# Reshaping an antibody Fv against a helical DUF2508 protein

The starting design was an antibody Fv modelled against a mostly helical site on a DUF2508 family protein from Chengkuizengella, possibly a single domain of it. All structures and binding effects here came from computation rather than measurement.

Target: MTSIQQYLSKFSSNAIDHDELLINEEVEKAKNDWIAAGEKFNYAVDKDEIDFAIFSWEAAEKRYEMLLRQAKELQITKLKK

Starting design: VH: EVQLQQSGAELVKPGASVKLSCTASGFTSTIFQAHWVKQRPEQGLEWIGRILPYSGYTKYDPKFQGKATITADTSSNSAYLQLSSLTSEDTAVYYCSRSNPPGALEYWGQGTLVTVSA VL: DIQMTQSPSSLSASLGGKVTITCKASQDVDNLLAWYQHKPGKGPRLLIHYASNLQPGIPSRFSGSGSGRDYSFSISNLEPEDIATYYCLQVGPIPTFGGGTKLEIK

Predicted structure:
């Protein structure tokens, strides 16, 4: 194995750890965004505000669920390798 | 005072379907989630799913996909749980509950016993 | 989905005493955790939300604490009406209950 191949192997390992850190940060942000969107219901009074609060909350919930699935799939893929 | 009133006990045969109701009174909020929760005899609580009645949008625990259908009727302040293809595993007390996003399940009905027996 | 591990499954304690129940989540739930009291023939009763916030009308002898994945619930100065089963609930997109703790008083 050449020195270049050894260097690239180490860099690839670091990239995998970096991907785990990025997805975990995205999951945490999505969770916080979902909580914040839900709290907007407490201040919605007219029809347009209510509609906006509903769509925003549903979108934030879907994003949070999607990121949770992606984080789980990343862990499963690593275990198989 | 705020109340969630559930429909009466059901005795049904395997293979049938049943539809349970939950009617709200005394609430002033227009935006909320209506939830259904299952408790088998001498077992813990299991969340089934919920509906956001204003939009009709539902979400289910995957374990109840194809078993449970949640609907709502805003004109009567009611939510419903339909259980299909009943088996003995569906014998349980079913609770309705209400939350304001992103809150916990704050208000609860008295429970409805469903008994599936030949 | 998020799994909740609640312990112990049952407790026996004396009047006037104190008990502590724990819930551990399979991942961080950011204090989106509630505690419920459940008595036979009645619907569950919300005691605590956001891990530590006591619901209006609930006696101060009930308390909750914790963060991240690890949460605790305590009842001090136990009274006869505290005989019940207690549950934690994580409040995510798919909420999940802990397995429950049956409390008996000697």
């Amino acid at each position: 194995m050449t020195s270049i191949q050894q260097y690239l192997s180490k860099f690839s390992s670091n990239a995998i750890d970096h991907d785990e850190l990025l997805i975990n940060e995205e999951v945490e942000k999505a969770k916080n965004d979902w909580i914040a969107a839900g709290e907007k219901f407490n201040y919605a009074v007219d029809k347009d505000e209510i509609d906006f609060a509903i769509f925003s909350w549903e979108a934030a919930e879907k994003r949070y669920e999607m990121l949770l699935r992606q984080a789980k799939e990343l862990q499963i893929t690593k275990l198989k390798k | 005072e705020v109340q969630l009133q559930q429909s009466g006990a059901e005795l049904v045969k395997p293979g049938a379907s049943v539809k349970l109701s939950c009617t709200a009174s005394g609430f002033t909020s227009t935006i909320f989630q209506a939830h259904w929760v299952k408790q088998r005899p001498e077992q813990g609580l299991e969340w089934i799913g919920r509906i956001l009645p204003y939009s009709g949008y539902t979400k289910y625990d995957p374990k109840f996909q194809g078993k449970a259908t949640i609907t709502a009727d805003t004109s009567s302040n009611s939510a419903y749980l339909q259980l299909s293809s009943l088996t003995s595993e569906d014998t349980a007390v079913y609770y309705c509950s209400r939350s304001n996003p992103p809150g916990a399940l704050e208000y609860w009905g008295q429970g409805t016993l469903v008994t599936v027996s030949a | 989905d998020i799994q909740m591990t609640q312990s112990p499954s049952s407790l026996s304690a004396s009047l006037g005493g104190k008990v502590t129940i724990t819930c551990k989540a399979s991942q961080d739930v950011d204090n989106l955790l509630a505690w419920y009291q459940h008595k036979p023939g009645k619907g569950p009763r919300l005691l605590i939300h956001y891990a530590s916030n006591l619901q209006p009308g609930i006696p101060s002898r009930f308390s909750g604490s914790g963060s991240g994945r690890d949460y605790s619930f305590s009842i001090s100065n136990l009274e006869p009406e505290d005989i019940a089963t207690y549950y934690c609930l994580q409040v995510g997109p798919i909420p999940t209950f802990g397995g429950g703790t049956k409390l008996e008083i000697k």

Numbering is sequential along each chain. Antibody residues are marked HC (heavy chain) or LC (light chain), and unmarked residues belong to the target.

HC Gln33, HC Arg50, HC Leu52 and HC Pro101 surrounded Trp57, while HC Ile31 and HC Tyr54 covered the hydrophobic patch of Phe41, Ile50 and Ile54. HC Arg50 and HC Lys59 formed salt bridges to Glu61, the lysine also reaching Glu65. LC Pro93 lay against Trp34, Glu61, Tyr64 and Glu65.

## Round 1: HC Leu52Lys/Pro101His

HC Leu52Lys/Pro101His was predicted to be deleterious. Both original residues had rested against Trp57, the proline also meeting Gly38 and Phe41. The variant could not be placed reliably, perhaps because polar groups are costly to bury against aromatic rings.

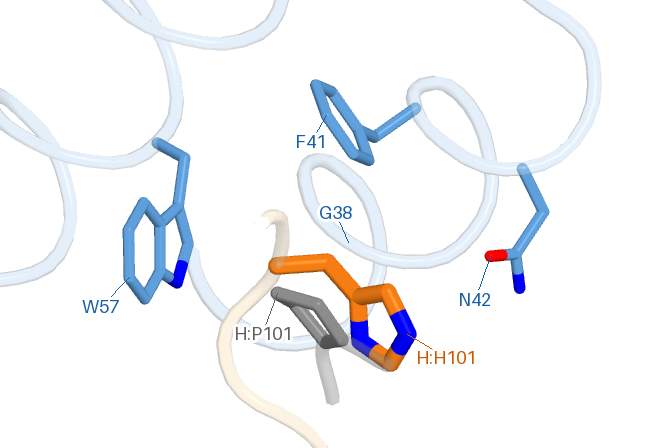
HC Pro101His near Gly38, Phe41, Asn42 and Trp57, with the old side chain gray, the new one orange and target residues blue. Throughout, dashed lines are the polar contacts of just the one model drawn; only those that persist from model to model count as bonds in the text.

## Round 2: HC Tyr54Val/Lys59Tyr and LC Val29Tyr/Gly92His

HC Tyr54Val/Lys59Tyr with LC Val29Tyr/Gly92His gave a poorer predicted binder than the start. It removed the ring covering Ile50 and Ile54 and the charge paired with Glu61 and Glu65, and added bulk at LC positions that had made little contact. With no dependable pose, the cause remained open.

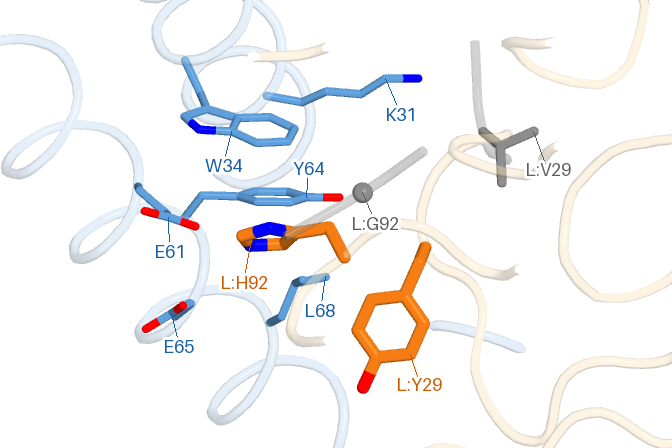
LC Val29Tyr/Gly92His with Lys31, Trp34, Tyr64 and neighboring target residues.

## Round 3: HC Tyr54Lys/Pro101Ser/Pro102Ala and LC Pro93Tyr

HC Tyr54Lys/Pro101Ser/Pro102Ala with LC Pro93Tyr was also predicted to be deleterious. Every replaced residue had touched the target, including HC Pro102 at Ile35, Gly38 and Glu39. The binding mode became uncertain, plausibly because the HC changes stripped away nonpolar surface and put a charge beside Ile50 and Ile54.

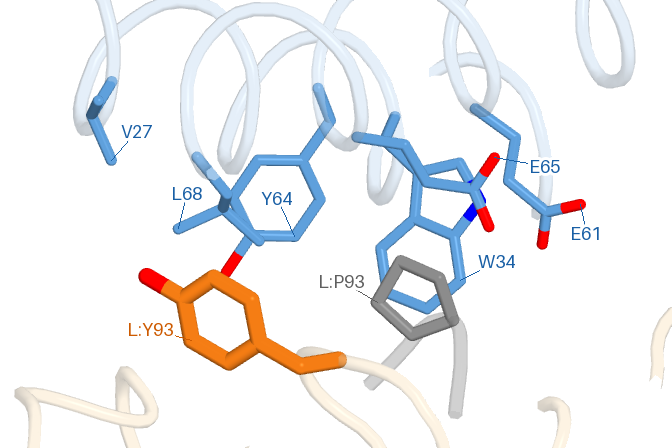
LC Pro93Tyr, laid onto the earlier design's pose, near Trp34, Glu61, Tyr64 and Glu65.

## Round 4: HC Tyr54Phe/Pro102Ala

HC Tyr54Phe/Pro102Ala made a poorer predicted binder, again without a trustworthy pose. Phenylalanine kept the ring that had faced Ile50 and Ile54 but lacked its hydroxyl, and alanine offered less surface to Ile35 and Gly38. Either loss could have mattered.

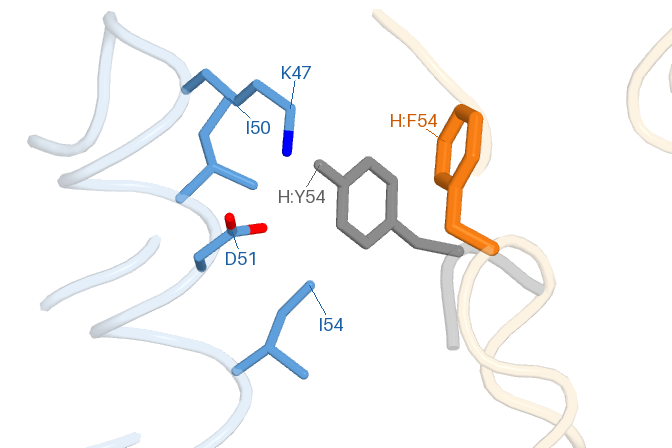
HC Tyr54Phe, overlaid on the earlier pose, beside Lys47, Ile50, Asp51 and Ile54.

## Round 5: HC Tyr57Pro and LC Gly92Arg

The pairing of HC Tyr57Pro and LC Gly92Arg was predicted to be deleterious. The tyrosine had leaned on Glu58, and the glycine had grazed Trp34. No clear pose emerged; proline may have strained CDR-H2, or arginine may have lacked room.

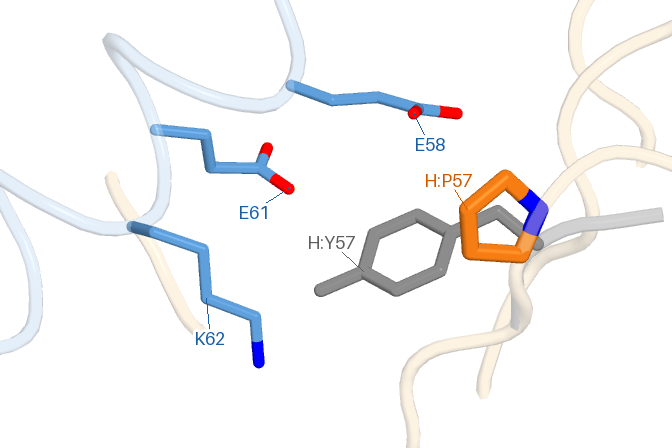
HC Tyr57Pro, overlaid on the earlier pose, near Glu58, Glu61 and Lys62.

## Round 6: HC Gln33Leu

HC Gln33Leu was predicted to be beneficial and was carried forward. Leucine touched Trp57 just as glutamine had, but a hydrocarbon side chain probably suited the indole better than a polar amide. HC Tyr57 also gained contact with Trp57 and a hydrogen bond to Glu61, so some of the benefit may have been indirect.

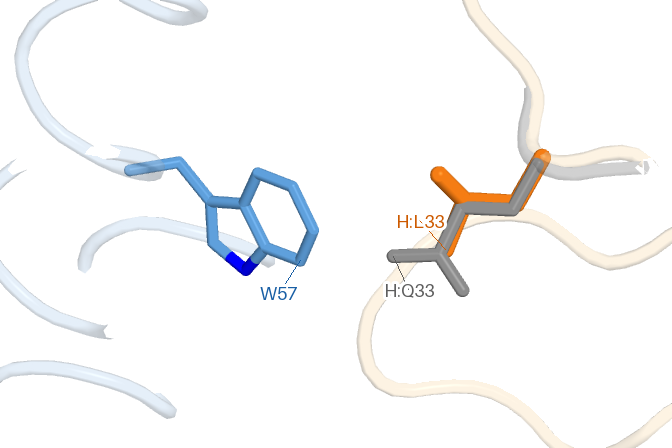
HC Gln33Leu beside Trp57.

## Round 7: HC Ile31Leu/Tyr57Glu

HC Ile31Leu/Tyr57Glu was a poorer predicted binder than the best design so far. Leucine only brushed Phe41, Ile50 and Ile54, where isoleucine had fitted closely. The glutamate gave up the tyrosine's contacts with Trp57, Glu58 and Lys62 and its hydrogen bond to Glu61, and sat near Glu58, which likely repelled it.

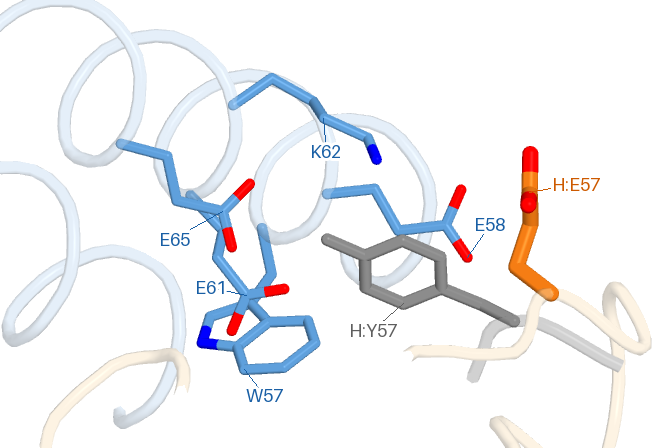
HC Tyr57Glu with Trp57, Glu58, Glu61, Lys62 and Glu65.

## Round 8: HC Leu52Ala/Tyr54Gly

The changes HC Leu52Ala/Tyr54Gly were predicted to be deleterious. In the best design so far, the leucine met Ile54 and Trp57, while the tyrosine covered Ile50 and Ile54 and hydrogen-bonded to Asp51. Alanine scarcely reached the target, glycine made no lasting contact, and HC Tyr57 lost Trp57 and its bond to Glu61. The patch was apparently left underfilled.

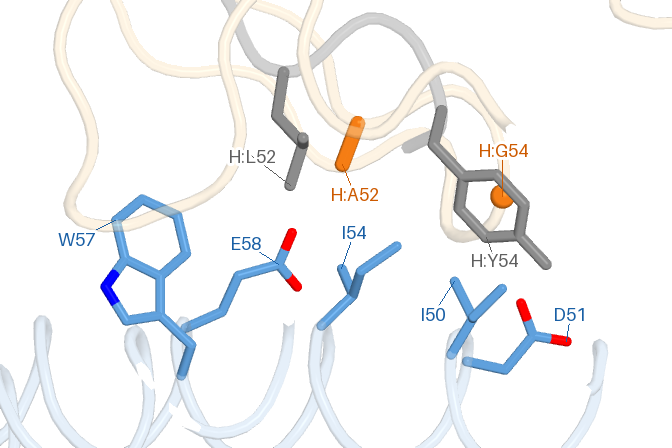
HC Leu52Ala/Tyr54Gly with Ile50, Asp51, Ile54, Trp57 and Glu58.

## Round 9: HC Leu52Phe and LC Val29Tyr/Asp30Asn/Tyr50Trp

Combining HC Leu52Phe with LC Val29Tyr/Asp30Asn/Tyr50Trp yielded a poorer predicted binder. Phenylalanine kept Ile54 but traded Trp57 for Phe41, and LC Asn30 lost the aspartate's salt bridge to Lys31. LC Tyr29 newly reached Tyr64, while LC Trp50 remained marginal at Glu39. The losses seemingly outweighed the gains.

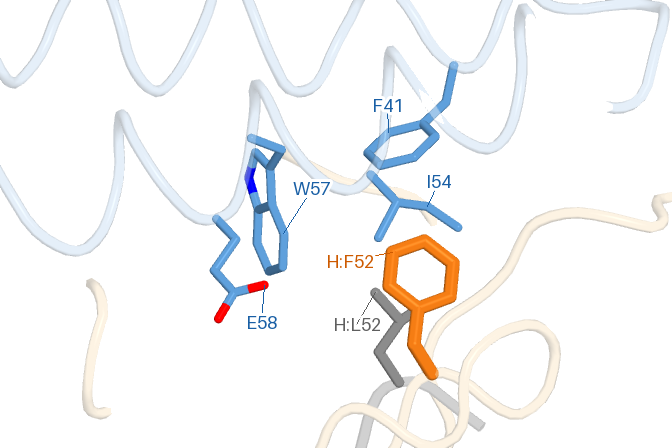
HC Leu52Phe among Phe41, Ile54, Trp57 and Glu58.

## Round 10: HC Ser55Tyr and LC Pro93Asn

HC Ser55Tyr with LC Pro93Asn was predicted to be deleterious. The tyrosine exchanged serine's hydrogen bond to Glu58 for one to Asp51 and settled against Ile54 and Phe55. Asparagine, however, only skimmed Trp34 and Glu65, leaving most of the proline's site uncovered. HC Tyr57 also shifted toward Ile54, losing Trp57 and its bond to Glu61. New contacts evidently did not compensate.

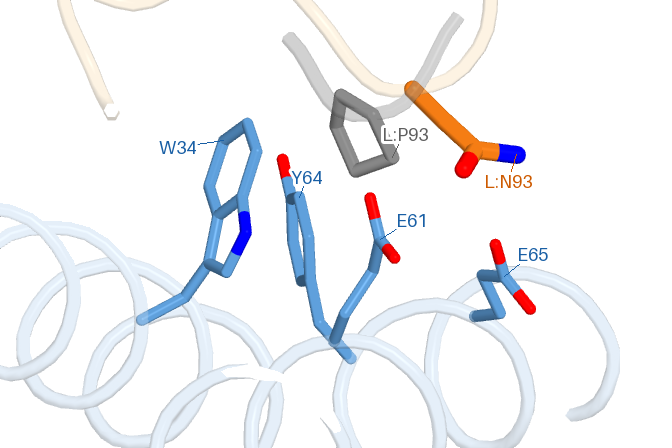
LC Pro93Asn facing Trp34, Glu61, Tyr64 and Glu65.

## Round 11: HC Tyr57Asp and LC Gly92Val

HC Tyr57Asp with LC Gly92Val produced a far poorer predicted binder, whose position on the target was unresolved. Aspartate would have put a negative charge near Glu58 and Glu61 while removing the ring from Trp57. Valine may also have crowded the space beside Trp34.

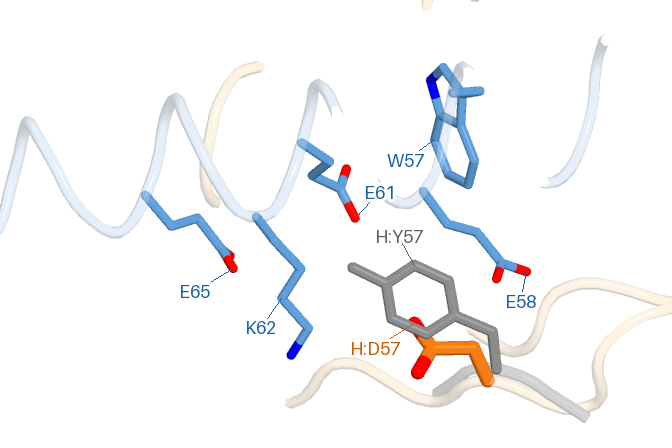
HC Tyr57Asp, overlaid on the earlier pose, near Trp57, Glu58 and Glu61.

## Round 12: LC Val29Arg

LC Val29Arg was predicted to be neutral and was not kept. Valine had made no consistent contact, whereas arginine hydrogen-bonded to Tyr64. Such a bond at the rim may only just repay the cost of displacing water and ordering a long side chain.

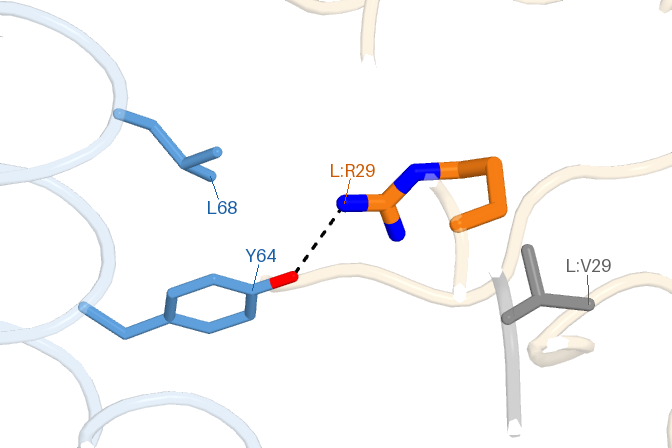
LC Val29Arg near Tyr64 and Leu68.

## Round 13: HC Pro101Ile

HC Pro101Ile left predicted binding about unchanged and was not adopted. Isoleucine retained the proline's contacts with Phe41 and Trp57 and added Gly38. The site apparently accepted either nonpolar residue.

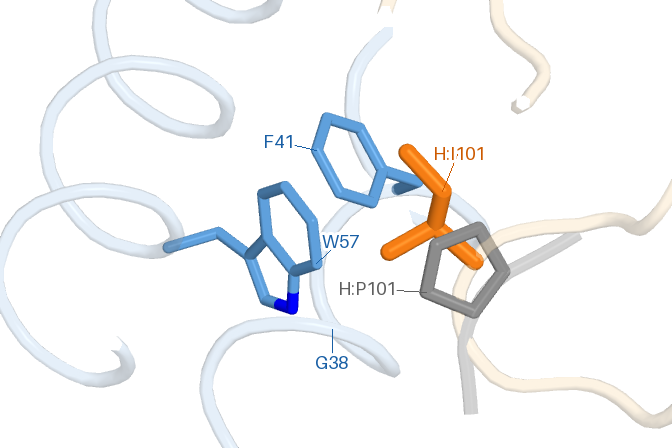
HC Pro101Ile against Gly38, Phe41 and Trp57.

## Round 14: HC Leu33Asn/Tyr57Trp

HC Leu33Asn/Tyr57Trp was predicted to be strongly deleterious, and no reliable pose remained. Asparagine returned an amide to the position facing Trp57, where leucine had outperformed glutamine. The new tryptophan was bulkier than tyrosine and lacked its hydroxyl, the likely partner of Glu61. Both changes may have contributed.

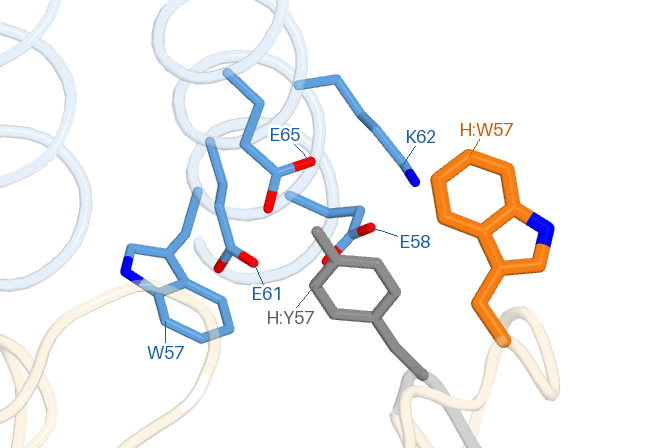
HC Tyr57Trp with Trp57, Glu58, Glu61, Lys62 and Glu65.

## Round 15: HC Arg50Phe/Tyr57Ser and LC Asp28Asn/Gly92Asn

A much poorer predicted binder resulted from HC Arg50Phe/Tyr57Ser with LC Asp28Asn/Gly92Asn. The arginine and tyrosine had each touched Trp57 and bonded to Glu61, whereas the LC residues had only grazed Lys31 and Trp34. The HC changes were therefore the likelier cause, although the pose was too uncertain to tell.

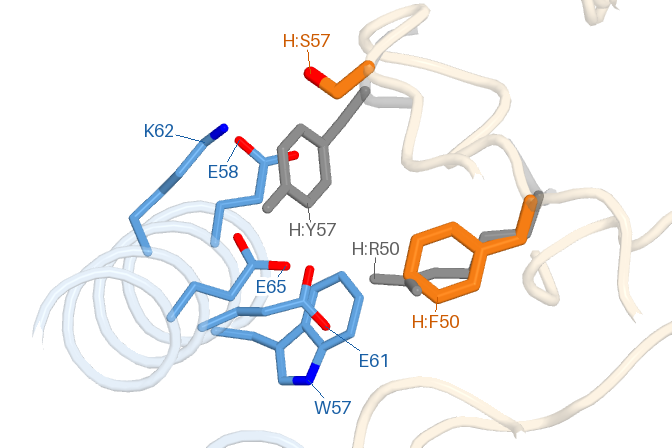
HC Arg50Phe/Tyr57Ser, overlaid on the earlier pose, around Trp57, Glu58 and Glu61.

## Round 16: HC Asn100Lys/Pro101Ile/Pro102Met and LC Asp30Ser

HC Asn100Lys/Pro101Ile/Pro102Met with LC Asp30Ser was a better predicted binder and became the best design so far. Methionine moved the contact from Gly38 and Glu39 to Trp34, Ile35 and Gly38, where a glycine leaves room on the helix for a long nonpolar side chain. Isoleucine kept Phe41 and Trp57, added Gly38 and Asn42, and made a backbone hydrogen bond to Asn42, which the lysine only brushed.

LC Ser30 replaced the salt bridge to Lys31 with a hydrogen bond and removed a negative charge near Glu28. Elsewhere, HC Leu52 traded Trp57 for Phe41, and LC Ile2 and LC Gln27 reached Leu68. Since HC Pro101Ile alone had been neutral, the gain probably required at least one companion change.

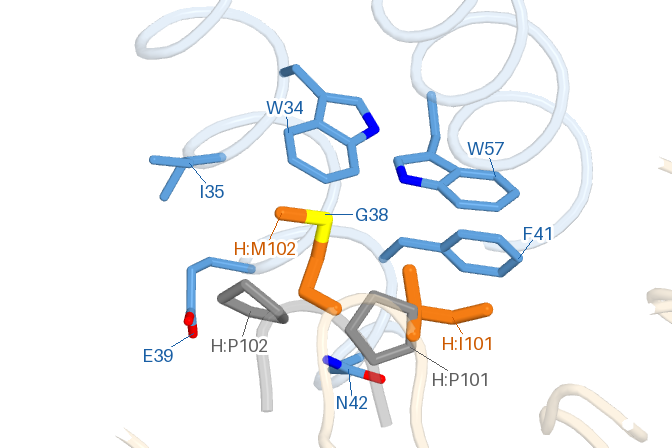
HC Pro101Ile/Pro102Met along Trp34, Ile35, Gly38, Phe41, Asn42 and Trp57.

## Round 17: HC Tyr54Ile and LC Pro93Leu

HC Tyr54Ile with LC Pro93Leu was predicted to be beneficial, and both changes were kept. The isoleucine gave up Ile50 and the hydrogen bond to Asp51, but held Ile54 and reached Phe41. Leucine met the same residues as proline, perhaps filling the space by Trp34 and Tyr64 more fully. HC Leu52 regained Trp57 and HC Ile31 reached Ala44, though HC Lys59 lost its salt bridge to Glu61. Closer nonpolar packing was a plausible explanation, but neither change was tested alone.

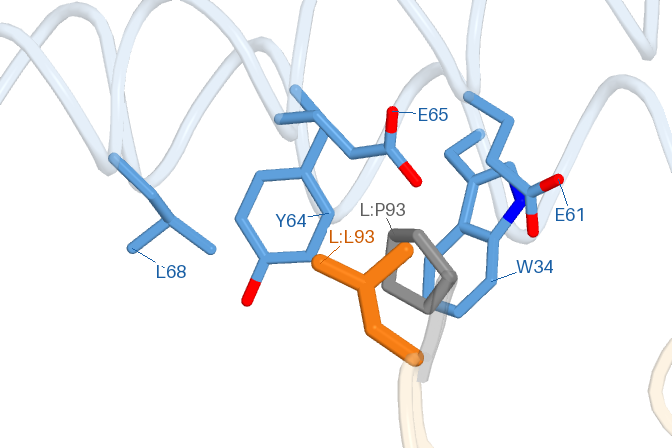
LC Pro93Leu among Trp34, Glu61, Tyr64, Glu65 and Leu68.

## Round 18: HC Arg50Thr/Ile54Phe

HC Arg50Thr/Ile54Phe gave a poorer predicted binder. Threonine lost the arginine's contact with Trp57 and its salt bridge to Glu61, and phenylalanine swapped Phe41 for Ile50. HC Leu33 and HC Leu52 also came away from Trp57. HC Lys59 recovered its bridge to Glu61, apparently too little to offset the loosening around the tryptophan.

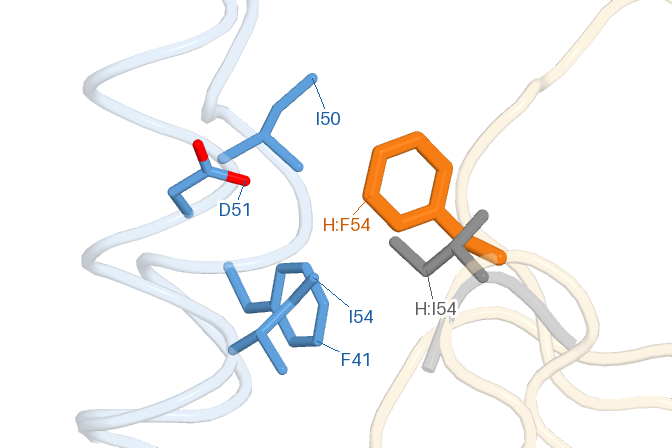
HC Ile54Phe near Phe41, Ile50, Asp51 and Ile54.

## The final design

The best design overall came from round 17 and carried HC Gln33Leu/Tyr54Ile/Asn100Lys/Pro101Ile/Pro102Met and LC Asp30Ser/Pro93Leu. It was a far better predicted binder than the start, with a confidently modelled interface.

Final design: VH: EVQLQQSGAELVKPGASVKLSCTASGFTSTIFLAHWVKQRPEQGLEWIGRILPISGYTKYDPKFQGKATITADTSSNSAYLQLSSLTSEDTAVYYCSRSKIMGALEYWGQGTLVTVSA VL: DIQMTQSPSSLSASLGGKVTITCKASQDVSNLLAWYQHKPGKGPRLLIHYASNLQPGIPSRFSGSGSGRDYSFSISNLEPEDIATYYCLQVGLIPTFGGGTKLEIK

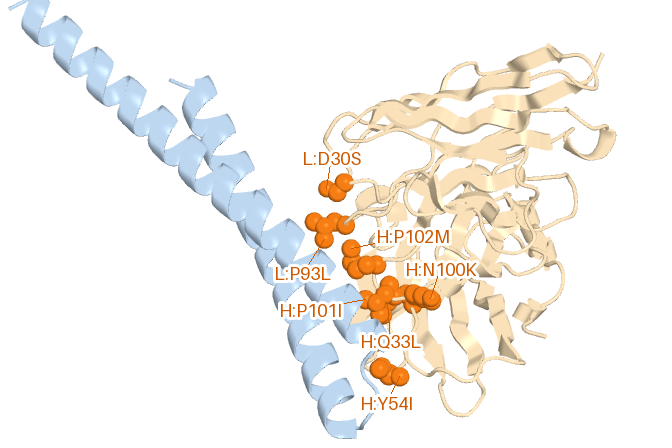
The whole final complex, with the target pale blue, the antibody pale orange and side chains that differ from the start as orange spheres.

## What this target wants from a binder

The predictions favored aliphatic side chains against the target's aromatic residues. HC Leu33, the only change shown to help alone, joined HC Leu52, HC Ile101 and HC Met102 around Trp57, although proline served about as well at HC 101 in a direct comparison. HC Ile31 and HC Ile54 covered the Phe41 patch, and HC Met102 and LC Leu93 both met Trp34.

Along the acidic stretch, the favored design kept positive charges and hydrogen-bond donors: HC Arg50 and HC Tyr57 for Glu61, HC Ser55 for Glu58, and HC Lys59 for Glu65. At the rim, a neutral LC Ser30 sufficed for Lys31, and an extra bond to Tyr64 brought no predicted gain.

The predictions argued against acidic residues at HC 57, small or polar replacements in the hydrophobic core, and phenylalanine at HC 52 or HC 54. Every variant that replaced HC Arg50, HC Tyr57 or LC Gly92 also fared worse. Each of these changes came with others, so they are cautions rather than isolated effects.